The target is RNA polymerase subunit sigma-70 from unclassified Candidatus Latescibacteria, possibly just one domain of it.

Target sequence: MTISKDDRETFERMVDKYEKPIFNVVFRMVNDYEDAMDITQTTFVKAYENLHRYDPTHKFFSWLYKIAVNESLNHINKRKRSARLNRDFALGQKTPDEYFTQSETAEQIQDGLMALKFDYRVVVILRHFLSFSYREISEILGIPEKTTKSRLYTGRQQLRDVLVRQGYAR

Starting minibinder sequence: MSKSEKLLKKAIKLLEKGPDNPKVLKKGKKLFKKYLKEKYGIDLDFNFENMSPADFVFLVYPFVPPE

Computed backbone of the complex, before any changes:
Amino acid sequence: MTISKDDRETFERMVDKYEKPIFNVVFRMVNDYEDAMDITQTTFVKAYENLHRYDPTHKFFSWLYKIAVNESLNHINKRKRSARLNRDFALGQKTPDEYFTQSETAEQIQDGLMALKFDYRVVVILRHFLSFSYREISEILGIPEKTTKSRLYTGRQQLRDVLVRQGYAR
Amino acid sequence: MSKSEKLLKKAIKLLEKGPDNPKVLKKGKKLFKKYLKEKYGIDLDFNFENMSPADFVFLVYPFVPPE
């Protein structure tokens, strides 16, 4: 399986274009700067390795986000197993950040997102931060549009409830 | 329509017209703050001062009734 020199140079320009948008989406899904950096790098490595499988009838951007979502889910599942074994609370949520600057109010929104189960969190992020259509989200996640609509409905309500609870806690 | 629902509807309409205008954003934040206080008993004054227009619109969205 060989990728041409032209494909490599084109892919490198695409990394320059999409690295920051991908990092920002991944960070919203995992809420950890260093993990988001690692997941972003893995996303582009996997995109490079599977470039020959890319279907050009779909937007390259949508294909790349599919990889990023899958890698974020894999990371979250691995982290949950490690947290059960270790019990230590990770507090590295605020680090100096060349890709992302976060205000106090952005942190409150992010905390609300992290309280959602991944299936709801991802559709809310894709719909409201990236403005993907229901059809595009369905293609990214490999789910029916009816499921996308249902998860957005429930995810919105859950996010509202979490934000209200956090408002009381402050 | 309840008092809190009227407050939310006013805030949504105002933000749809132009959240980038600082006076519009300030008024929208004030209306949404009243909505949260009326419906949920929450006081979030300090949470709104540094919130960007985009983050504020995103914060409001979960409270908008679905179609």

Every structure and outcome here is a computer prediction, not a laboratory measurement.

## Round 1: position 63

Problem: Binder Phe63, in helix 3, rests against target Arg160 and Val164. True or false: mutating phenylalanine 63 to threonine strengthens binding.

Solution: False; predicted binding gets weaker, and the starting design remains the parent sequence. The variant cannot be placed reliably on the target. Small, polar threonine probably cannot cover the nonpolar surface that the ring does.

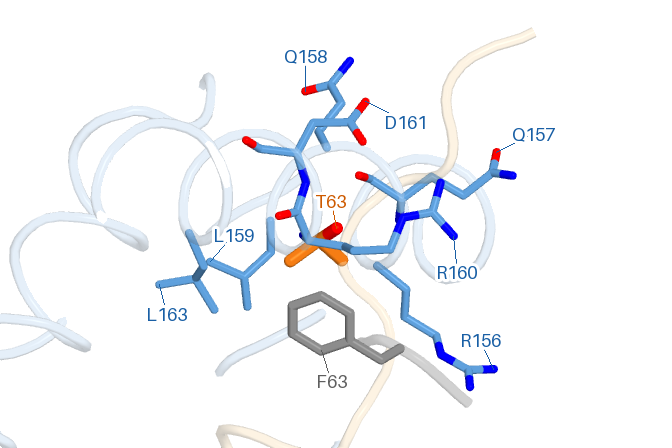
Phenylalanine 63 to threonine, overlaid on the parent's pose near target Arg160 and Leu163, with the old side chain gray, the new one orange and target residues blue. Throughout, dashed lines are the polar contacts of just the one model drawn; the description keeps to bonds found in a majority of the models.

## Round 2: positions 41 and 47

Problem: In the binder's loop, Gly41 has no lasting target contact and Asn47 grazes target Thr105. How do glycine 41 to glutamate and asparagine 47 to glutamate change affinity?

Solution: They probably lower it, and both are dropped. The binding position becomes uncertain. Lost glycine flexibility or added negative charge could be responsible.

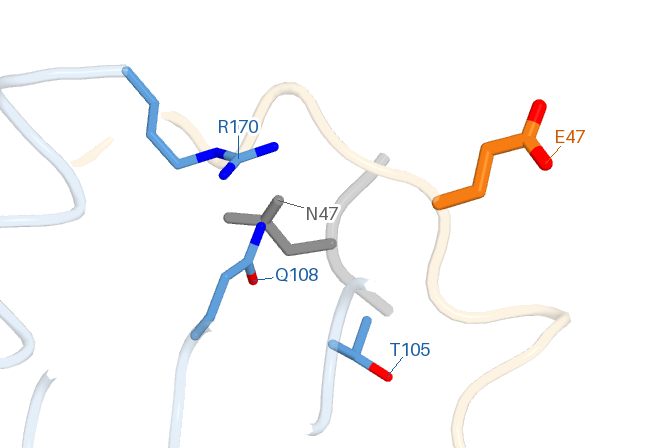
Asparagine 47 to glutamate, overlaid on the parent's pose near target Thr105, Gln108 and Arg170.

## Round 3: positions 51, 54 and 62

Problem: Binder Met51 touches target Thr105, Ala54 has no regular partner, and Pro62 meets target Leu159 and Arg160. Are methionine 51 to leucine, alanine 54 to lysine and proline 62 to isoleucine expected to increase affinity?

Solution: Yes, a large increase is expected, and this becomes the parent sequence. Leu51 reaches target Ala106 as well as Thr105, and Lys54 lies against target Phe129. Ile62 keeps proline's partners and adds a backbone hydrogen bond with Arg160. Binder Phe46 gains target Thr105 and Leu163, while binder Phe58 loses target Leu113 and binder Tyr61 stops packing against target Arg156. Broader nonpolar contact may explain the gain, but no single mutation can be credited.

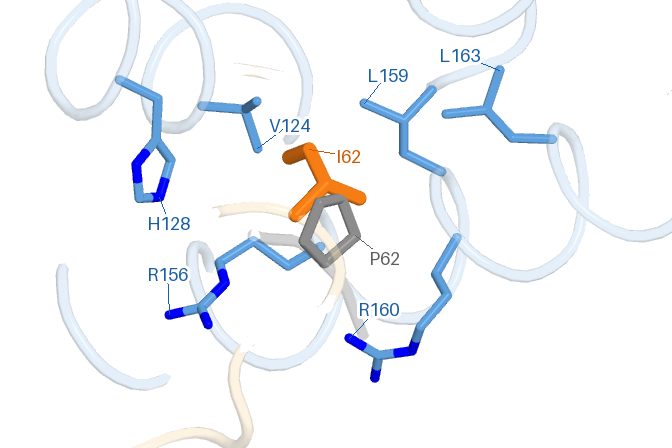
Proline 62 to isoleucine, near target His128, Leu159, Arg160 and Leu163.

## Round 4: position 50

Problem: Binder loop residue Asn50 brushes target Gln102 and Ser103. Should I expect asparagine 50 to glutamate to leave binding intact, or change it?

Solution: Change it, for the worse, according to the prediction, so Asn50 stays. Glu50 only skims Ser103. Binder Leu51 gains target Ile109, while binder Leu44 loses target Val164. These small shifts do not clearly explain the decline.

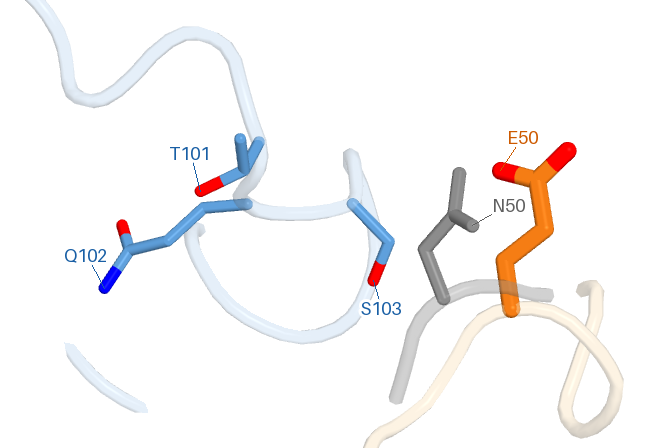
Asparagine 50 to glutamate, beside target Thr101, Gln102 and Ser103.

## Round 5: position 55

Problem: Binder Asp55, in helix 3, forms a salt bridge with target Arg28. Should aspartate 55 to glutamate go into affinity maturation?

Solution: No; it seems to undermine predicted binding severely. Glu55 loses the bridge and makes only glancing contact with target Arg28 and Ala106. The charge is the same, so the extra carbon probably puts the carboxylate out of position.

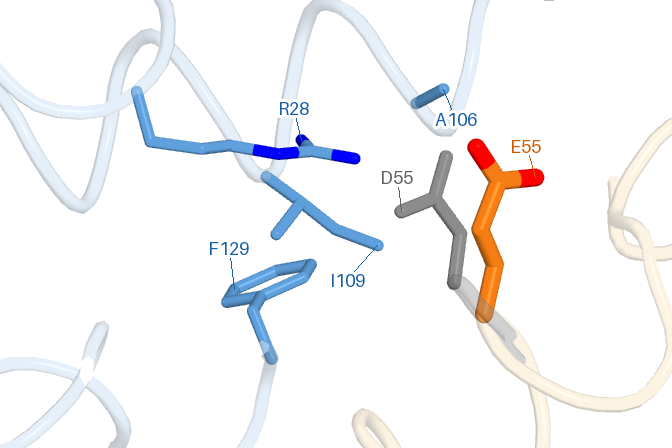
Aspartate 55 to glutamate, near target Arg28, Ala106, Ile109 and Phe129.

## Round 6: positions 51 and 66

Problem: Binder Leu51 contacts target Thr105 and Ala106, and Pro66, in the binder's tail, contacts target Tyr153. True or false: leucine 51 to methionine with proline 66 to isoleucine strengthens binding.

Solution: False; modelled binding gets much weaker, and neither is kept. Met51 loses Ala106, while Ile66 retains Tyr153 and adds target Arg156. Leucine may fit its site better, or isoleucine may be a poor neighbour for a charged arginine.

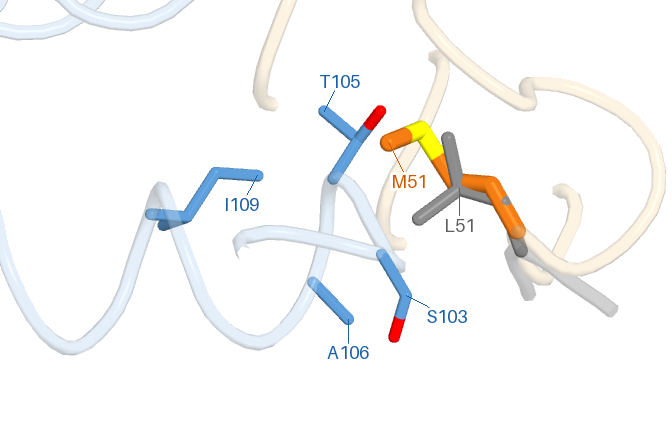
Leucine 51 to methionine, near target Thr105, Ala106 and Ile109.

## Round 7: positions 47, 51 and 61

Problem: Binder Asn47 and Tyr61 make backbone hydrogen bonds with target Thr105 and Arg156, respectively, and binder Leu51 touches target Thr105 and Ala106. How do asparagine 47 to arginine, leucine 51 to isoleucine and tyrosine 61 to alanine change affinity?

Solution: They probably lower it, so the parent sequence stands. Both hydrogen bonds survive, but Ile51 misses Ala106 and binder Phe46 loses Thr105. Losing Ala106 again hints that leucine's shape matters, though neither round isolates it.

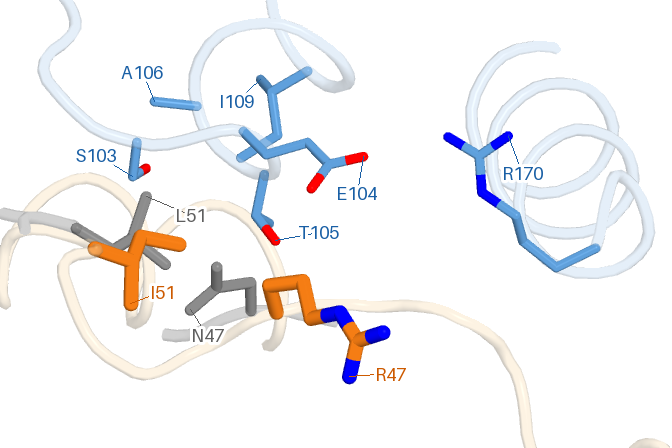
Asparagine 47 to arginine and leucine 51 to isoleucine, near target Glu104, Thr105 and Ala106.

## Round 8: position 61

Problem: Binder Tyr61, in helix 3, has a backbone hydrogen bond with target Arg156. Is tyrosine 61 to leucine expected to increase affinity?

Solution: Yes, an increase is expected, and Leu61 joins the parent sequence. The hydrogen bond persists, and binder Asn50 settles against target Ser103. The contacts explain little, though a medium-sized aliphatic side chain may fit beside target His128 better than a ring.

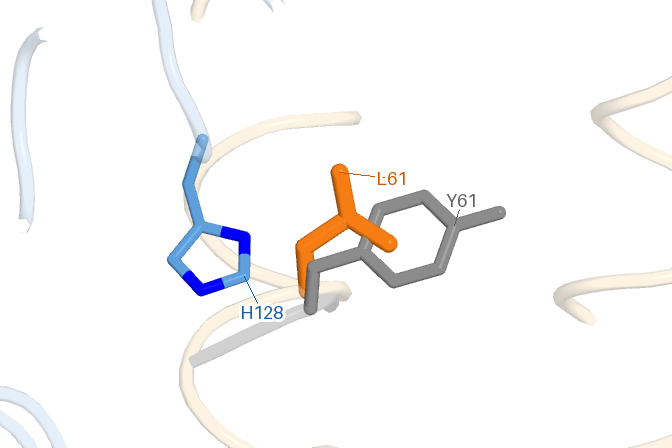
Tyrosine 61 to leucine, beside target His128.

## Round 9: positions 59 and 66

Problem: Binder Leu59 lies against target Ile109, and binder Pro66 against target Tyr153. Should I expect leucine 59 to methionine and proline 66 to glutamate to leave binding intact, or change it?

Solution: Change it, for the better, in the prediction, and both are carried forward. Met59 spans target Thr105 and Ile109. Glu66 keeps Tyr153 and forms salt bridges with target Arg156 and Arg160. In the binder's loop, Asp45 gains a backbone-to-backbone hydrogen bond with target Gly167, Phe46 reaches target Gln108 and Phe48 reaches Thr105, while Asn50 eases off target Ser103. Charge pairing and wider packing may both contribute.

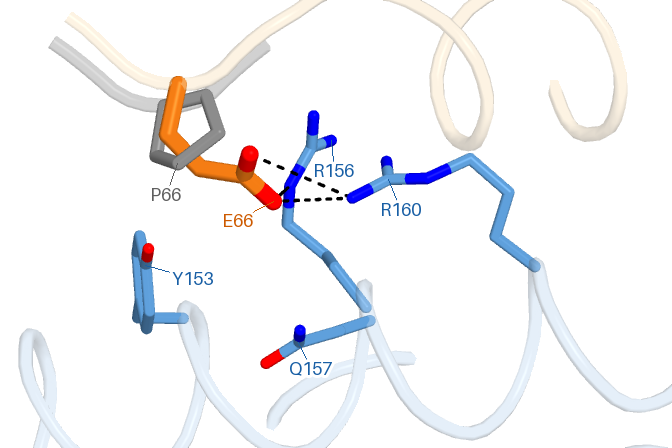
Proline 66 to glutamate, near target Tyr153, Arg156 and Arg160.

## Round 10: positions 46, 47 and 50

Problem: Binder Phe46 contacts target Gln108, Leu163 and Gly167, Asn47 has its backbone bond with target Thr105, and Asn50 grazes target Ser103. Should phenylalanine 46 to methionine, asparagine 47 to arginine and asparagine 50 to leucine go into affinity maturation?

Solution: No; together they seem to undermine computed binding badly. Arg47 keeps the bond and adds a salt bridge with target Glu104, but Met46 has no lasting contact and Leu50 only brushes Thr105. Binder Tyr40 and Asp43 lose target Tyr168, and binder Ile42 replaces Leu44 against target Val164. The new bridge apparently cannot offset a loosened loop.

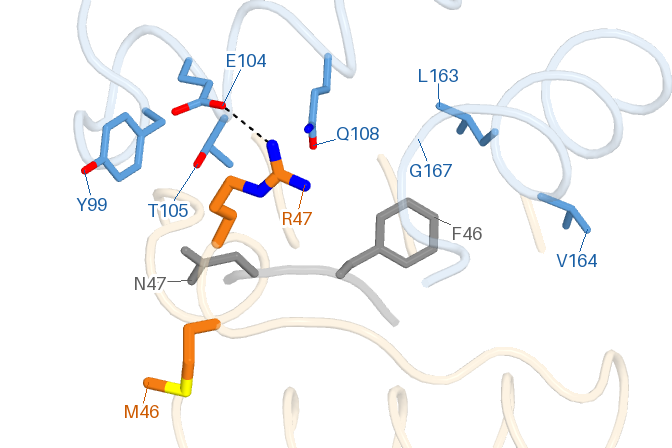
Asparagine 47 to arginine and phenylalanine 46 to methionine, near target Glu104, Thr105, Gln108 and Leu163.

## Round 11: positions 46, 58 and 66

Problem: Binder Phe58 nestles among target Ile109, Val124, His128, Phe129 and Leu159. Binder Phe46 meets target Gln108, Leu163 and Gly167, and binder Glu66 meets target Tyr153, Arg156 and Arg160. True or false: combining phenylalanine 46 to methionine, phenylalanine 58 to glycine and glutamate 66 to leucine strengthens binding.

Solution: False; predicted binding gets far weaker, and all are discarded. Met46 just grazes target Arg170, and Gly58 just grazes His128. Leu66 touches Tyr153 and Arg156 but cannot form salt bridges. The binder's loop also trades Asp43 and Leu44 contacts for Ile42 contacts. Emptying the largely hydrophobic Phe58 pocket is probably costly, though any of the mutations could contribute.

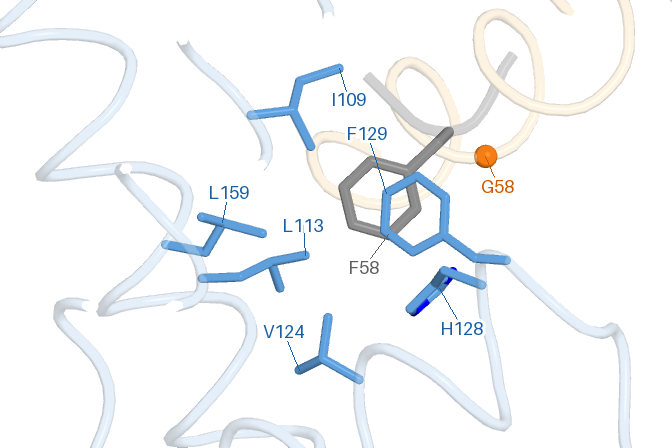
Phenylalanine 58 to glycine, among target Ile109, Val124, His128, Phe129 and Leu159.

## Round 12: positions 58 and 63

Problem: Binder Phe58 fills that pocket, and binder Phe63 covers target Arg160, Leu163 and Val164. How do phenylalanine 58 to leucine and phenylalanine 63 to leucine change affinity?

Solution: They probably lower it sharply, so both rings stay. No dependable bound arrangement emerges. Leucine is also hydrophobic, which suggests that size or flatness matters at one site or both.

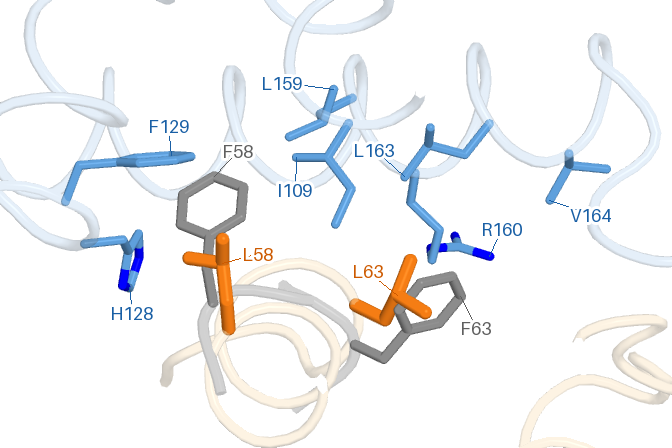
Phenylalanine 58 to leucine and phenylalanine 63 to leucine, overlaid on the parent's pose near target Ile109, Phe129, Leu159 and Val164.

## Round 13: positions 61 and 66

Problem: Binder Leu61 now touches target His128 and keeps its backbone bond with target Arg156, while binder Glu66 pairs with Arg156 and target Arg160. Are leucine 61 to phenylalanine and glutamate 66 to glutamine expected to increase affinity?

Solution: No; a large decrease is expected, and the parent sequence is retained. Phe61 keeps the bond but loses His128. Gln66 rests on target Tyr153 and Arg156 without salt bridges. Binder Asp55 and Ile62 gain target Ile109 and Arg156, respectively. Glutamine resembles glutamate in shape, so the missing charge is a likely cause, alongside the return of a ring at 61.

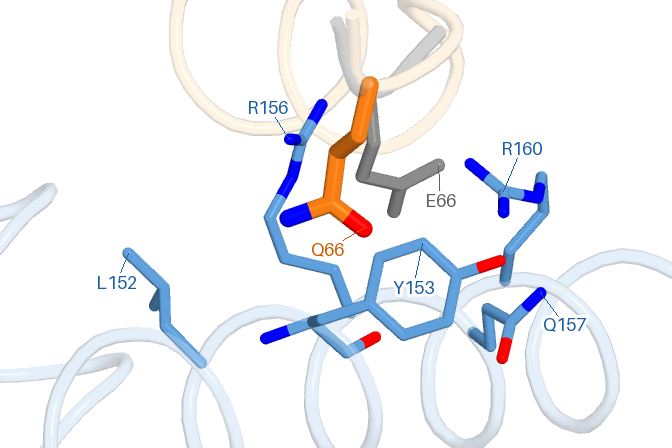
Glutamate 66 to glutamine, near target Tyr153, Arg156 and Arg160.

## Round 14: position 44

Problem: Binder loop residue Leu44 sits against target Val164, Gly167 and Tyr168. Should I expect leucine 44 to glycine to leave binding intact, or change it?

Solution: Change it, much for the worse, by prediction, so Leu44 stays. Gly44 holds no contact, and the binder shifts on the target. Binder Asp43, Asp45 and Met59 lose target Tyr168, Gly167 and Thr105, respectively. Leucine probably pins down the loop, positioning its neighbours too.

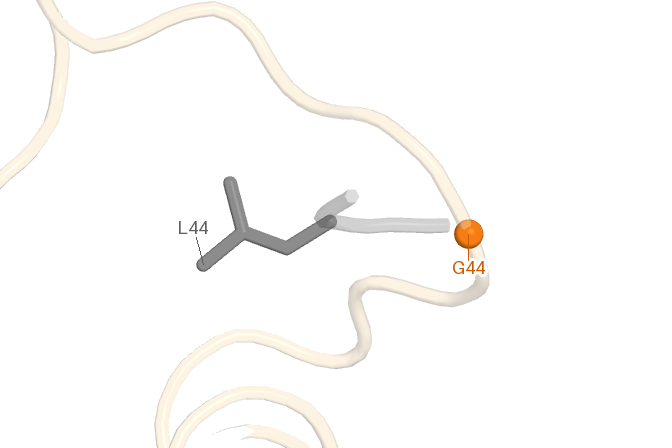
Leucine 44 to glycine, with the old binder overlaid on the new pose and no target residue close enough to draw.

## Round 15: positions 44 and 64

Problem: Binder Leu44 covers target Val164, Gly167 and Tyr168, and binder Val64 has a backbone hydrogen bond with target Arg156. Should leucine 44 to glycine with valine 64 to leucine go into affinity maturation?

Solution: No; the pair seems to undermine modelled binding heavily. Leu64 keeps the bond, and binder Ile42 takes over Leu44's partners, but the losses of round 14 recur. Glycine alone produces a large drop, so it is the likely cause here.

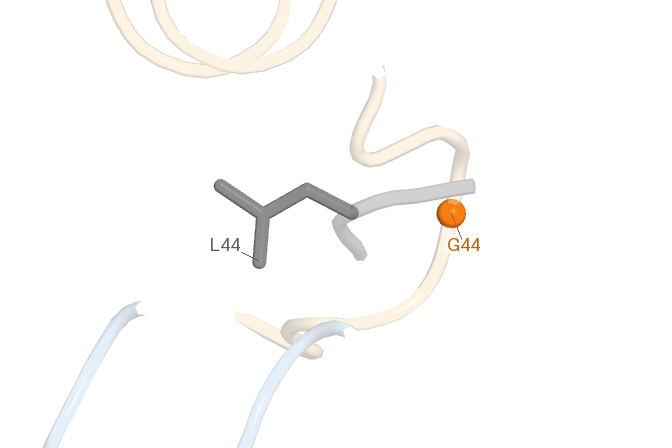
Leucine 44 to glycine in the double mutant, with the old binder overlaid on the new pose and no target residue near enough to show.

## Round 16: position 64

Problem: Binder Val64, just past helix 3, engages target Arg156 through a backbone hydrogen bond. True or false: valine 64 to tryptophan strengthens binding.

Solution: False; predicted binding gets weaker, and Val64 stays. Trp64 preserves the bond, but binder Glu66 loses target Tyr153 and its salt bridge with target Arg160. The bulky ring probably displaces the tail.

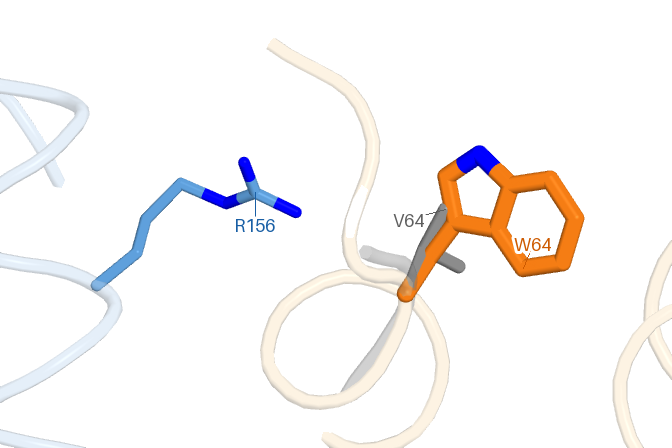
Valine 64 to tryptophan, beside target Arg156.

## What the predictions favor

The best design comes from round 9 and carries binder Leu51, Lys54, Met59, Leu61, Ile62 and Glu66. Its interface is confidently modelled, and it is predicted to bind far better than the starting design.

Final sequence: MSKSEKLLKKAIKLLEKGPDNPKVLKKGKKLFKKYLKEKYGIDLDFNFENLSPKDFVFMVLIFVPEE

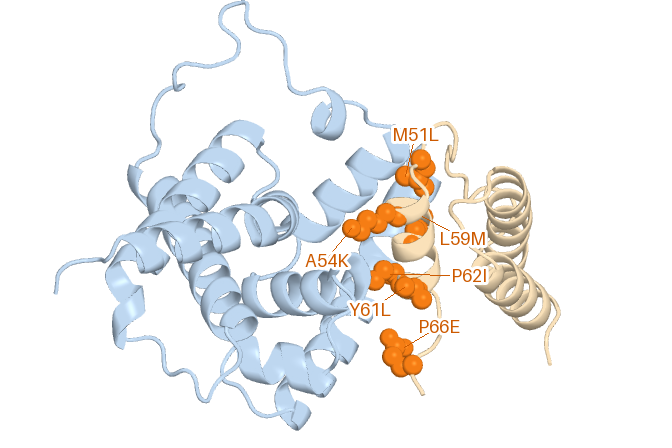
The final complex, with the target pale blue, the binder pale orange and side chains that differ from the start as orange spheres.

The predictions favor a hydrophobic face on binder helix 3: Phe58 in the pocket around target Val124, Phe129 and Leu159, and Phe63 over target Leu163 and Val164. Aliphatic Leu61 suits the spot beside target His128. Met59, Ile62 and the long side chain of Lys54 extend this face, though each is tested only with other mutations.

In the binder's loop, they favor Leu44 against target Val164 and Tyr168, and probably Phe46 near target Leu163 and Leu51 at target Ala106. Acids belong opposite the target's arginines: short Asp55 for Arg28, and probably Glu66 for Arg156 and Arg160.

They argue against shrinking the hydrophobic anchors, lengthening Asp55, placing glutamate at binder position 50 or tryptophan at 64, and, less certainly, removing the charge at 66.